The target is the RTX toxin-activating lysine-acyltransferase of Methylobrevis albus.

Target sequence: MAKKSIEPEFPSKDAIHLYGALSFLYFRSPRHRDWPFHAIRRVIQPPIDLQQVKIFYQDGIPRGAVTWGLLGEDAERRVMANQMLEPAQWRSGKSFWLMDVLAPYEQGSAVQIIRWVKKNLPDSIDRFRFARIGADGAPKRIVESRRLRGASWGARVLSDLA

Starting minibinder sequence: DIDDFSPEEKLALLIEDYFEQNGDDADPEFIRLAEILIFSDDPEAMAAAESALVSILREALSSSGASDEIRELFSSYLSSR

Predicted complex (target, then binder):
Amino acid sequence: MAKKSIEPEFPSKDAIHLYGALSFLYFRSPRHRDWPFHAIRRVIQPPIDLQQVKIFYQDGIPRGAVTWGLLGEDAERRVMANQMLEPAQWRSGKSFWLMDVLAPYEQGSAVQIIRWVKKNLPDSIDRFRFARIGADGAPKRIVESRRLRGASWGARVLSDLA
Amino acid sequence: DIDDFSPEEKLALLIEDYFEQNGDDADPEFIRLAEILIFSDDPEAMAAAESALVSILREALSSSGASDEIRELFSSYLSSR
């Protein structure tokens, strides 16, 4: 469920630690590690400020993360057009999108993060979407995962952008 | 109804059932193959992963415990792919 946003000029200690944990993981992400820092900021700051982030720890160390957005139609179009969102667009509607899934360490961890998402989505949310990103950093496919029967989830390609 | 689902949706439902049945005992190879299907952009790797994953599902569903509904879904997936 959407949480109250964090006051940007008065972050909690936990919010400050999230910047460290997410940055650590983004620096190890093959797709993002050569991004300039201002680009990393654009994918870290909004989900931290909105509390739309989950860090997965192993032995106290960040090993995975997921960030999400609640997107309006304009924000969805920007994602599908490979455009960065403005901060306010991360909570601009009701369409649940996984913005990034970071699992740079162990094979299989991204699947476990997706399973966590499916178990932890509020019952009022019956589907989520994400972009599959190609080697060139551009979205190749838009995938929708949807509750088909109670807690059972299906998935389908909504758009093939390649 | 089963026939309203695309082959991709049928396979996703079968993967979900596998994880529901196996929980923490899920075969690490099954998890690896599922990750390729979800996240790879290499069509040859995806096709090989699908074939291998289908073999694991066939063996799992041959065991007792699979519902008639899941067996029907698997048969429907095989005929539609």

None of these binders has been made or tested, so all structures and binding effects are computed predictions.

What does p.Phe19Glu + p.Met46Asp do to the starting design? The binder's Phe19, in helix 1, rests on target Val111 and Arg115, while Met46, in helix 3, only grazes target Arg132 and Arg141.

Prediction: The pair is very harmful, leaving no reliable binding pose. Placing a charge against Val111 may be costly, though this variant cannot separate the two edits.

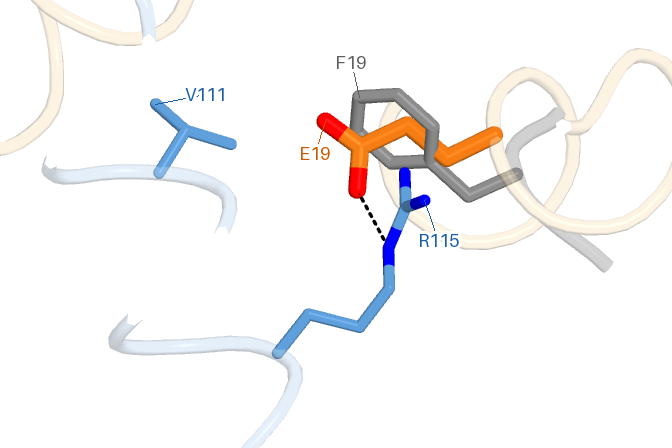
The p.Phe19Glu edit beside Val111 and Arg115, with the old side chain gray, the new one orange and target residues blue. Only one of the repeated predictions is pictured each time, with dashes for its possible hydrogen bonds; some don't hold up in repeat predictions, and the text doesn't count them.

The binder's Phe5 lies in a loop, against target Leu148. How does p.Phe5Tyr fare?

Prediction: This edit is predicted to be helpful and is carried forward. Tyrosine keeps an aromatic ring on Leu148, and binder Glu35 gains contact with target Ala110. No clear role emerges for the added hydroxyl.

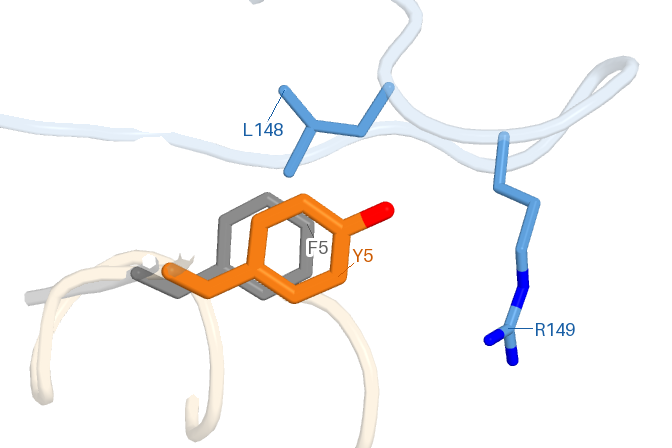
The p.Phe5Tyr edit beside target Leu148 and Arg149.

In binder helix 2, Glu35 hydrogen-bonds to the backbone of target Gly108 and Ala110, and lies against both and Val111. What follows from p.Glu35Ile?

Prediction: It is very harmful, and no credible pose remains. Backbone NH groups at the start of a helix, as here, often favor a carboxylate partner, which isoleucine probably cannot replace.

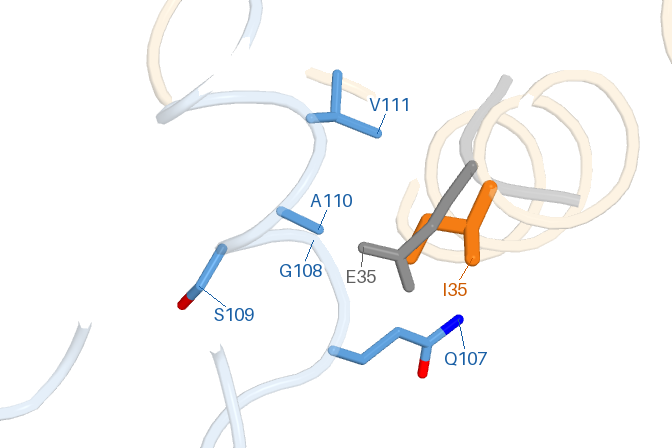
The p.Glu35Ile edit near target Gly108, Ser109, Ala110 and Val111.

What about p.Glu35Asp, which puts a shorter acid by the same target backbone?

Prediction: This too is very harmful. Asp35 still touches Gly108 and Val111, but hydrogen-bonds to Gln107 in place of its former partners. Binder Glu16 also loses contact with target Trp153, and binder Ile31 with Val111. Reach appears to matter as well as charge.

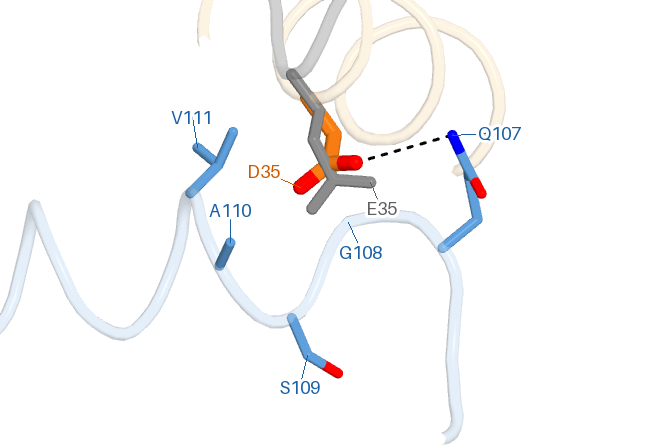
The p.Glu35Asp edit near target Gln107, Gly108, Ala110 and Val111.

How does p.Phe19Gln, a neutral polar replacement for the ring on target Val111 and Arg115, affect the design?

Prediction: The effect is very harmful. Gln19 keeps Arg115 but leaves Val111. Binder Glu20 gains a salt bridge with Arg115, while Glu16 shifts toward target Ser152 and Trp153 and loses its bridge to Lys118. Both variants at position 19 suggest that Val111 needs hydrophobic cover.

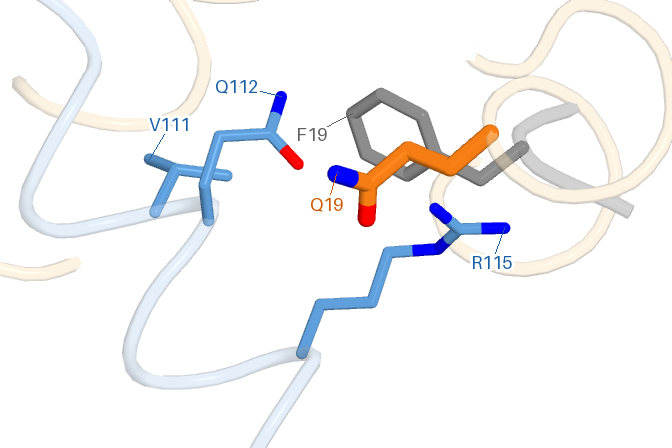
The p.Phe19Gln edit beside target Val111, Gln112 and Arg115.

Binder Ile31, in helix 2, lies against target Gly108 and Val111, close to Glu35's backbone hydrogen bonds. What comes of p.Ile31Glu + p.Glu35Asn?

Prediction: Together they are very harmful, giving no dependable pose. Losing Glu35 could suffice, so the effect of a charge at position 31 remains unknown.

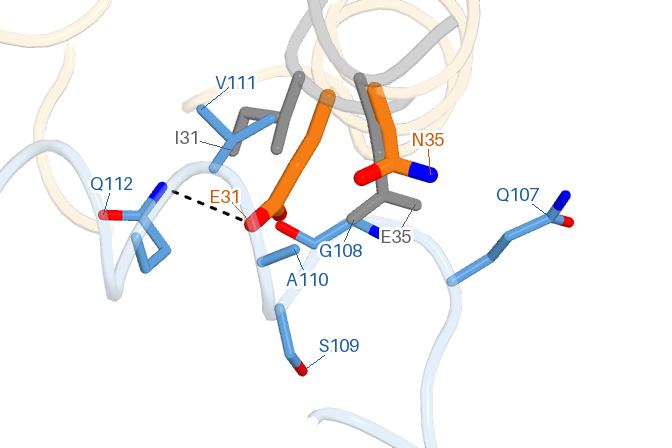
The p.Ile31Glu + p.Glu35Asn edits near target Gly108, Ala110, Val111 and Gln112.

Ile38, in binder helix 2, contacts target Phe130, and its backbone hydrogen-bonds to Arg132. What does p.Ile38Leu do?

Prediction: The swap is predicted to be harmless, with no real gain, and is not kept. Leucine gives up the Phe130 contact but retains the backbone bond, which may be the more important interaction.

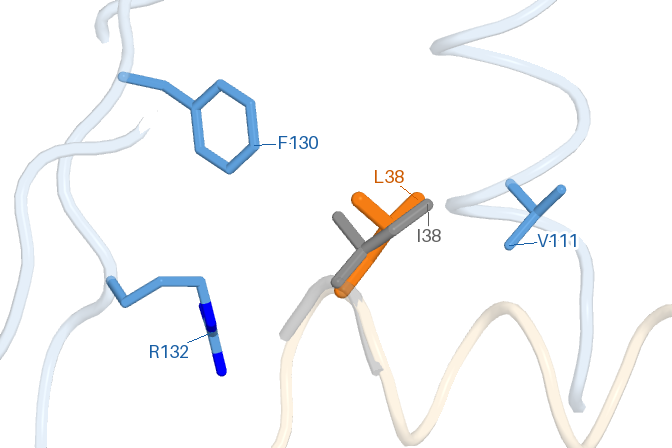
The p.Ile38Leu edit near target Val111, Phe130 and Arg132.

Binder Ala12, in helix 1, sits against Gly154 and Ala155 on a target strand. What is the effect of p.Ala12Gly?

Prediction: It is harmful. Gly12 merely brushes Trp153, and binder Ile31 and Glu35 lose contact with Val111 and Ala110, respectively, although binder Glu9 gains a salt bridge to target Arg146. Removing the side chain probably leaves a gap and may loosen the helix.

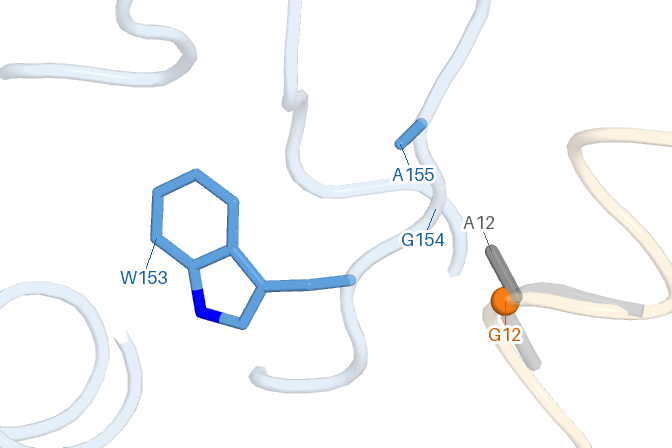
The p.Ala12Gly edit beside target Trp153, Gly154 and Ala155.

How does p.Arg32Ala fare, given that this residue of binder helix 2 leans on target Gln107?

Prediction: The edit is harmless but brings no clear benefit, so it is left out. Alanine still touches Gln107, suggesting that arginine's length and charge add little here.

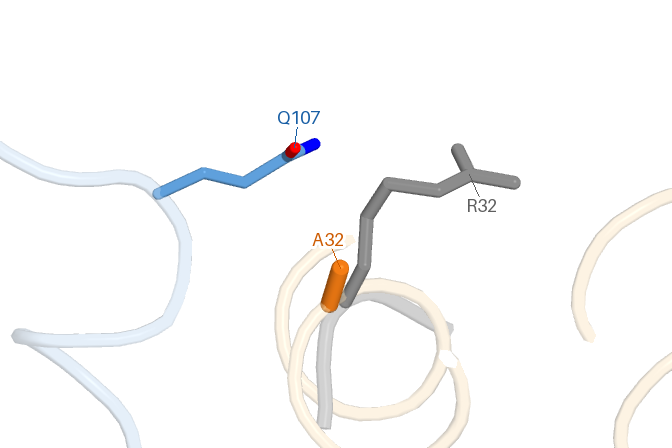
The p.Arg32Ala edit beside target Gln107.

In the best design so far, Glu9 of helix 1 contacts target Leu148 and Arg156. What happens with p.Glu9Asp?

Prediction: Shortening this acid is helpful, and the edit stays. Asp9 keeps Leu148, forms a salt bridge with Arg146 and hydrogen-bonds to the Ala155 backbone. These links seem to outweigh losses elsewhere, including binder Asp41's hydrogen bond to target Ala135.

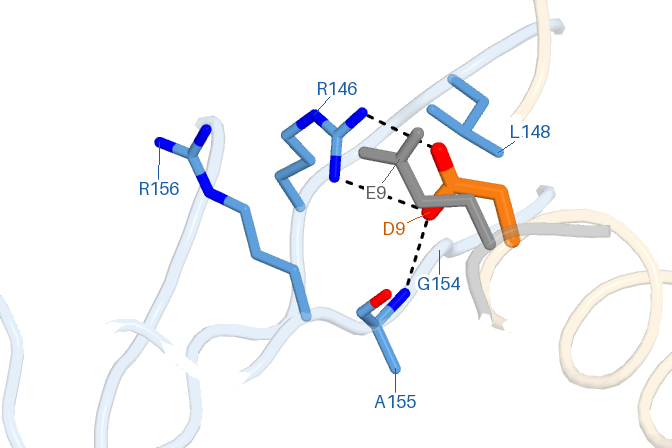
The p.Glu9Asp edit among target Arg146, Leu148, Ala155 and Arg156.

Glu16, in binder helix 1, forms a salt bridge with target Lys118, and Met46 lies at the fringe near target Arg132 and Arg141. What does p.Glu16Asp + p.Met46Leu do?

Prediction: The combination is predicted to be helpful, and both edits are kept. Asp16 preserves the bridge and adds a hydrogen bond to the Trp153 backbone, while Leu46 stays peripheral. That bond is a plausible explanation, but neither edit is tried alone.

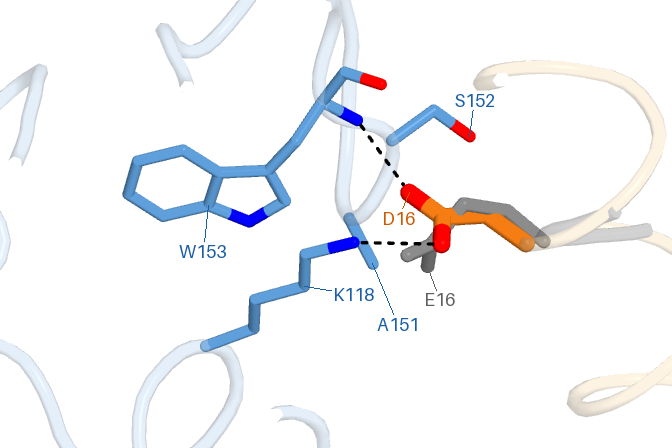
The p.Glu16Asp edit near target Lys118, Ser152 and Trp153.

Binder Phe39, in helix 2, nestles among target Val101, Ala110, Ile114 and Phe130. What results from p.Phe39Leu?

Prediction: The result is very harmful. Leu39 loses Val101 and only skims the others, although binder Ser40 gains a backbone hydrogen bond to target Arg132. Leucine is probably too small, or the wrong shape, for this hydrophobic pocket.

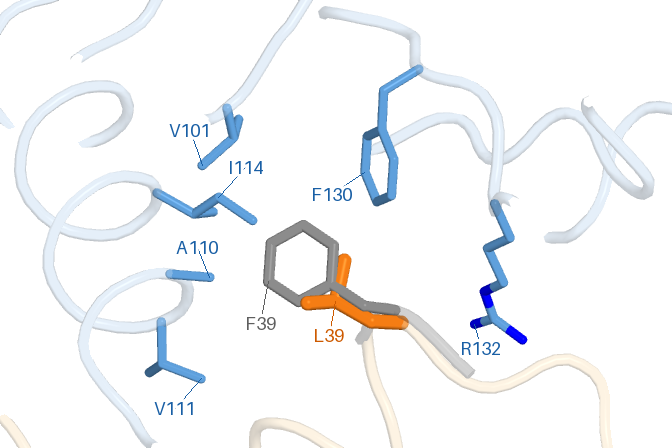
The p.Phe39Leu edit among target Val101, Ala110, Ile114 and Phe130.

Binder Asp16 engages target Lys118 and the Trp153 backbone, while Glu35 bonds to the Gly108 and Ala110 backbone. How does p.Asp16Leu + p.Glu35Val fare?

Prediction: This variant is very harmful and yields no trustworthy pose. Neither new side chain can form hydrogen bonds. Since replacing Glu35 alone is already so damaging, Leu16's share is unclear.

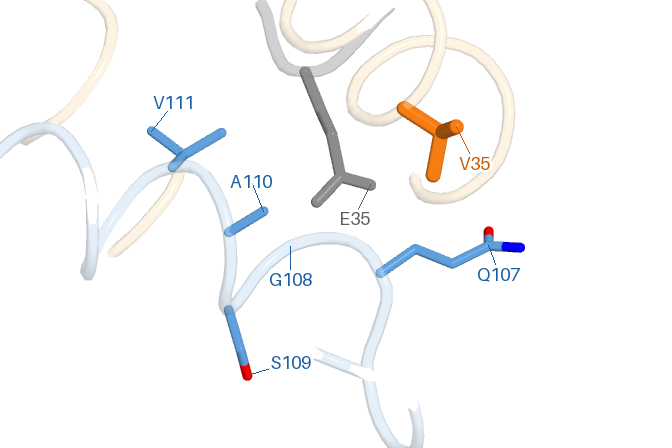
The p.Glu35Val edit near target Gly108, Ser109, Ala110 and Val111.

In binder helix 1, Glu8 lightly touches target Ala155, Arg156 and Val157, and in helix 2, Ala34 just reaches Val111. What does p.Glu8Gln + p.Ala34Gln bring?

Prediction: The pair is harmful. Gln8 remains marginal. Gln34 and binder Ile31 now contact Val111, but Phe19 loses it, Glu35 loses its Ala110 hydrogen bond and Phe39 loses Val101. Crowding by Gln34 may be responsible, though the lost charge at position 8 could contribute.

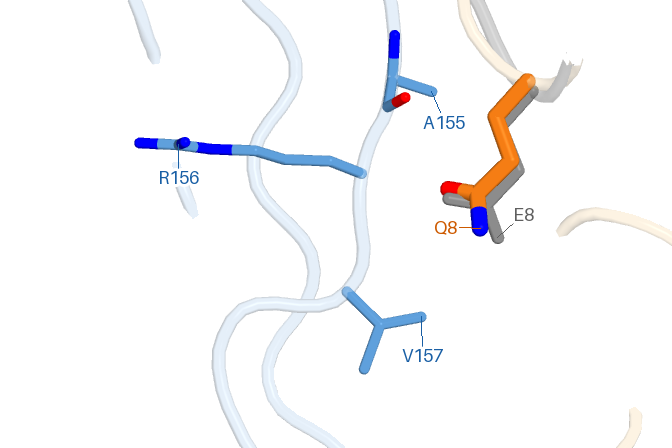
The p.Glu8Gln edit beside target Ala155, Arg156 and Val157.

In the best design so far, Ala12 touches target Gly154 and Ile31 touches target Gly108. What is the effect of p.Ala12Ser + p.Ile31Leu?

Prediction: These edits are helpful, and both are kept. Ser12 stays on Gly154 and hydrogen-bonds to the Trp153 backbone, while Leu31 lies against Val111 and Gln112. Binder Leu13 gains contact with Trp153, Ala34 with Val111, and Glu35 bonds to the Ser109 backbone. The extra polar link, closer hydrophobic fit or both may explain the gain.

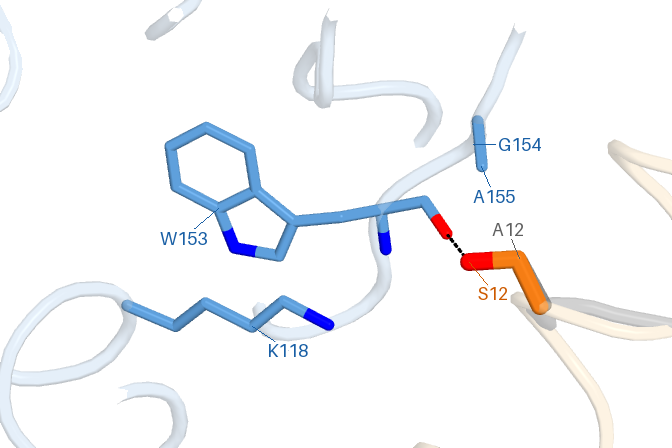
The p.Ala12Ser edit near target Trp153, Gly154 and Ala155.

The best design overall carries p.Phe5Tyr + p.Glu9Asp + p.Ala12Ser + p.Glu16Asp + p.Ile31Leu + p.Met46Leu. It is predicted to be far better than the start, with a confidently modelled interface.

Final sequence: DIDDYSPEDKLSLLIDDYFEQNGDDADPEFLRLAEILIFSDDPEALAAAESALVSILREALSSSGASDEIRELFSSYLSSR

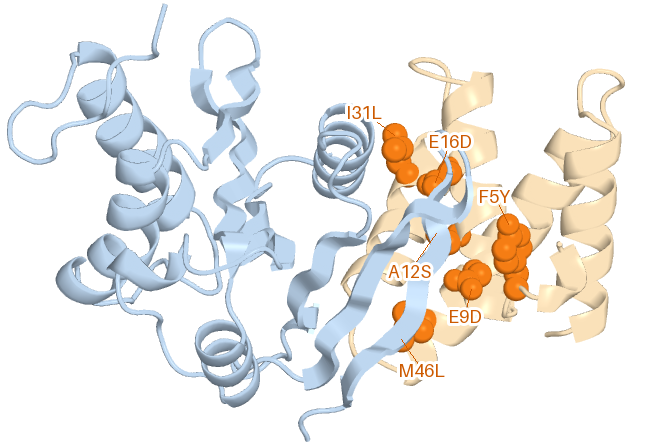
The final complex, with the target pale blue, the binder pale orange and side chains that differ from the start as orange spheres.

What does this target want from a binder? The predictions favor glutamate at binder position 35, long enough to reach the target backbone around Gly108 to Ala110. They also favor Phe39 in the pocket lined by Val101, Ala110, Ile114 and Phe130, and Phe19 over Val111 and Arg115, with Leu31 nearby.

Along the target's strands, they favor binder Tyr5 on Leu148 and short polar side chains: Asp9 for Arg146, Ser12 for the Trp153 backbone, and Asp16 for that backbone and Lys118. Support for Ser12, Asp16 and Leu31 comes only from paired edits. Binder position 32 tolerates alanine, and position 38 leucine.

The predictions argue against shortening Glu35 or making it hydrophobic, shrinking Phe39, making position 19 polar, placing glycine at 12 and, less certainly, enlarging Ala34.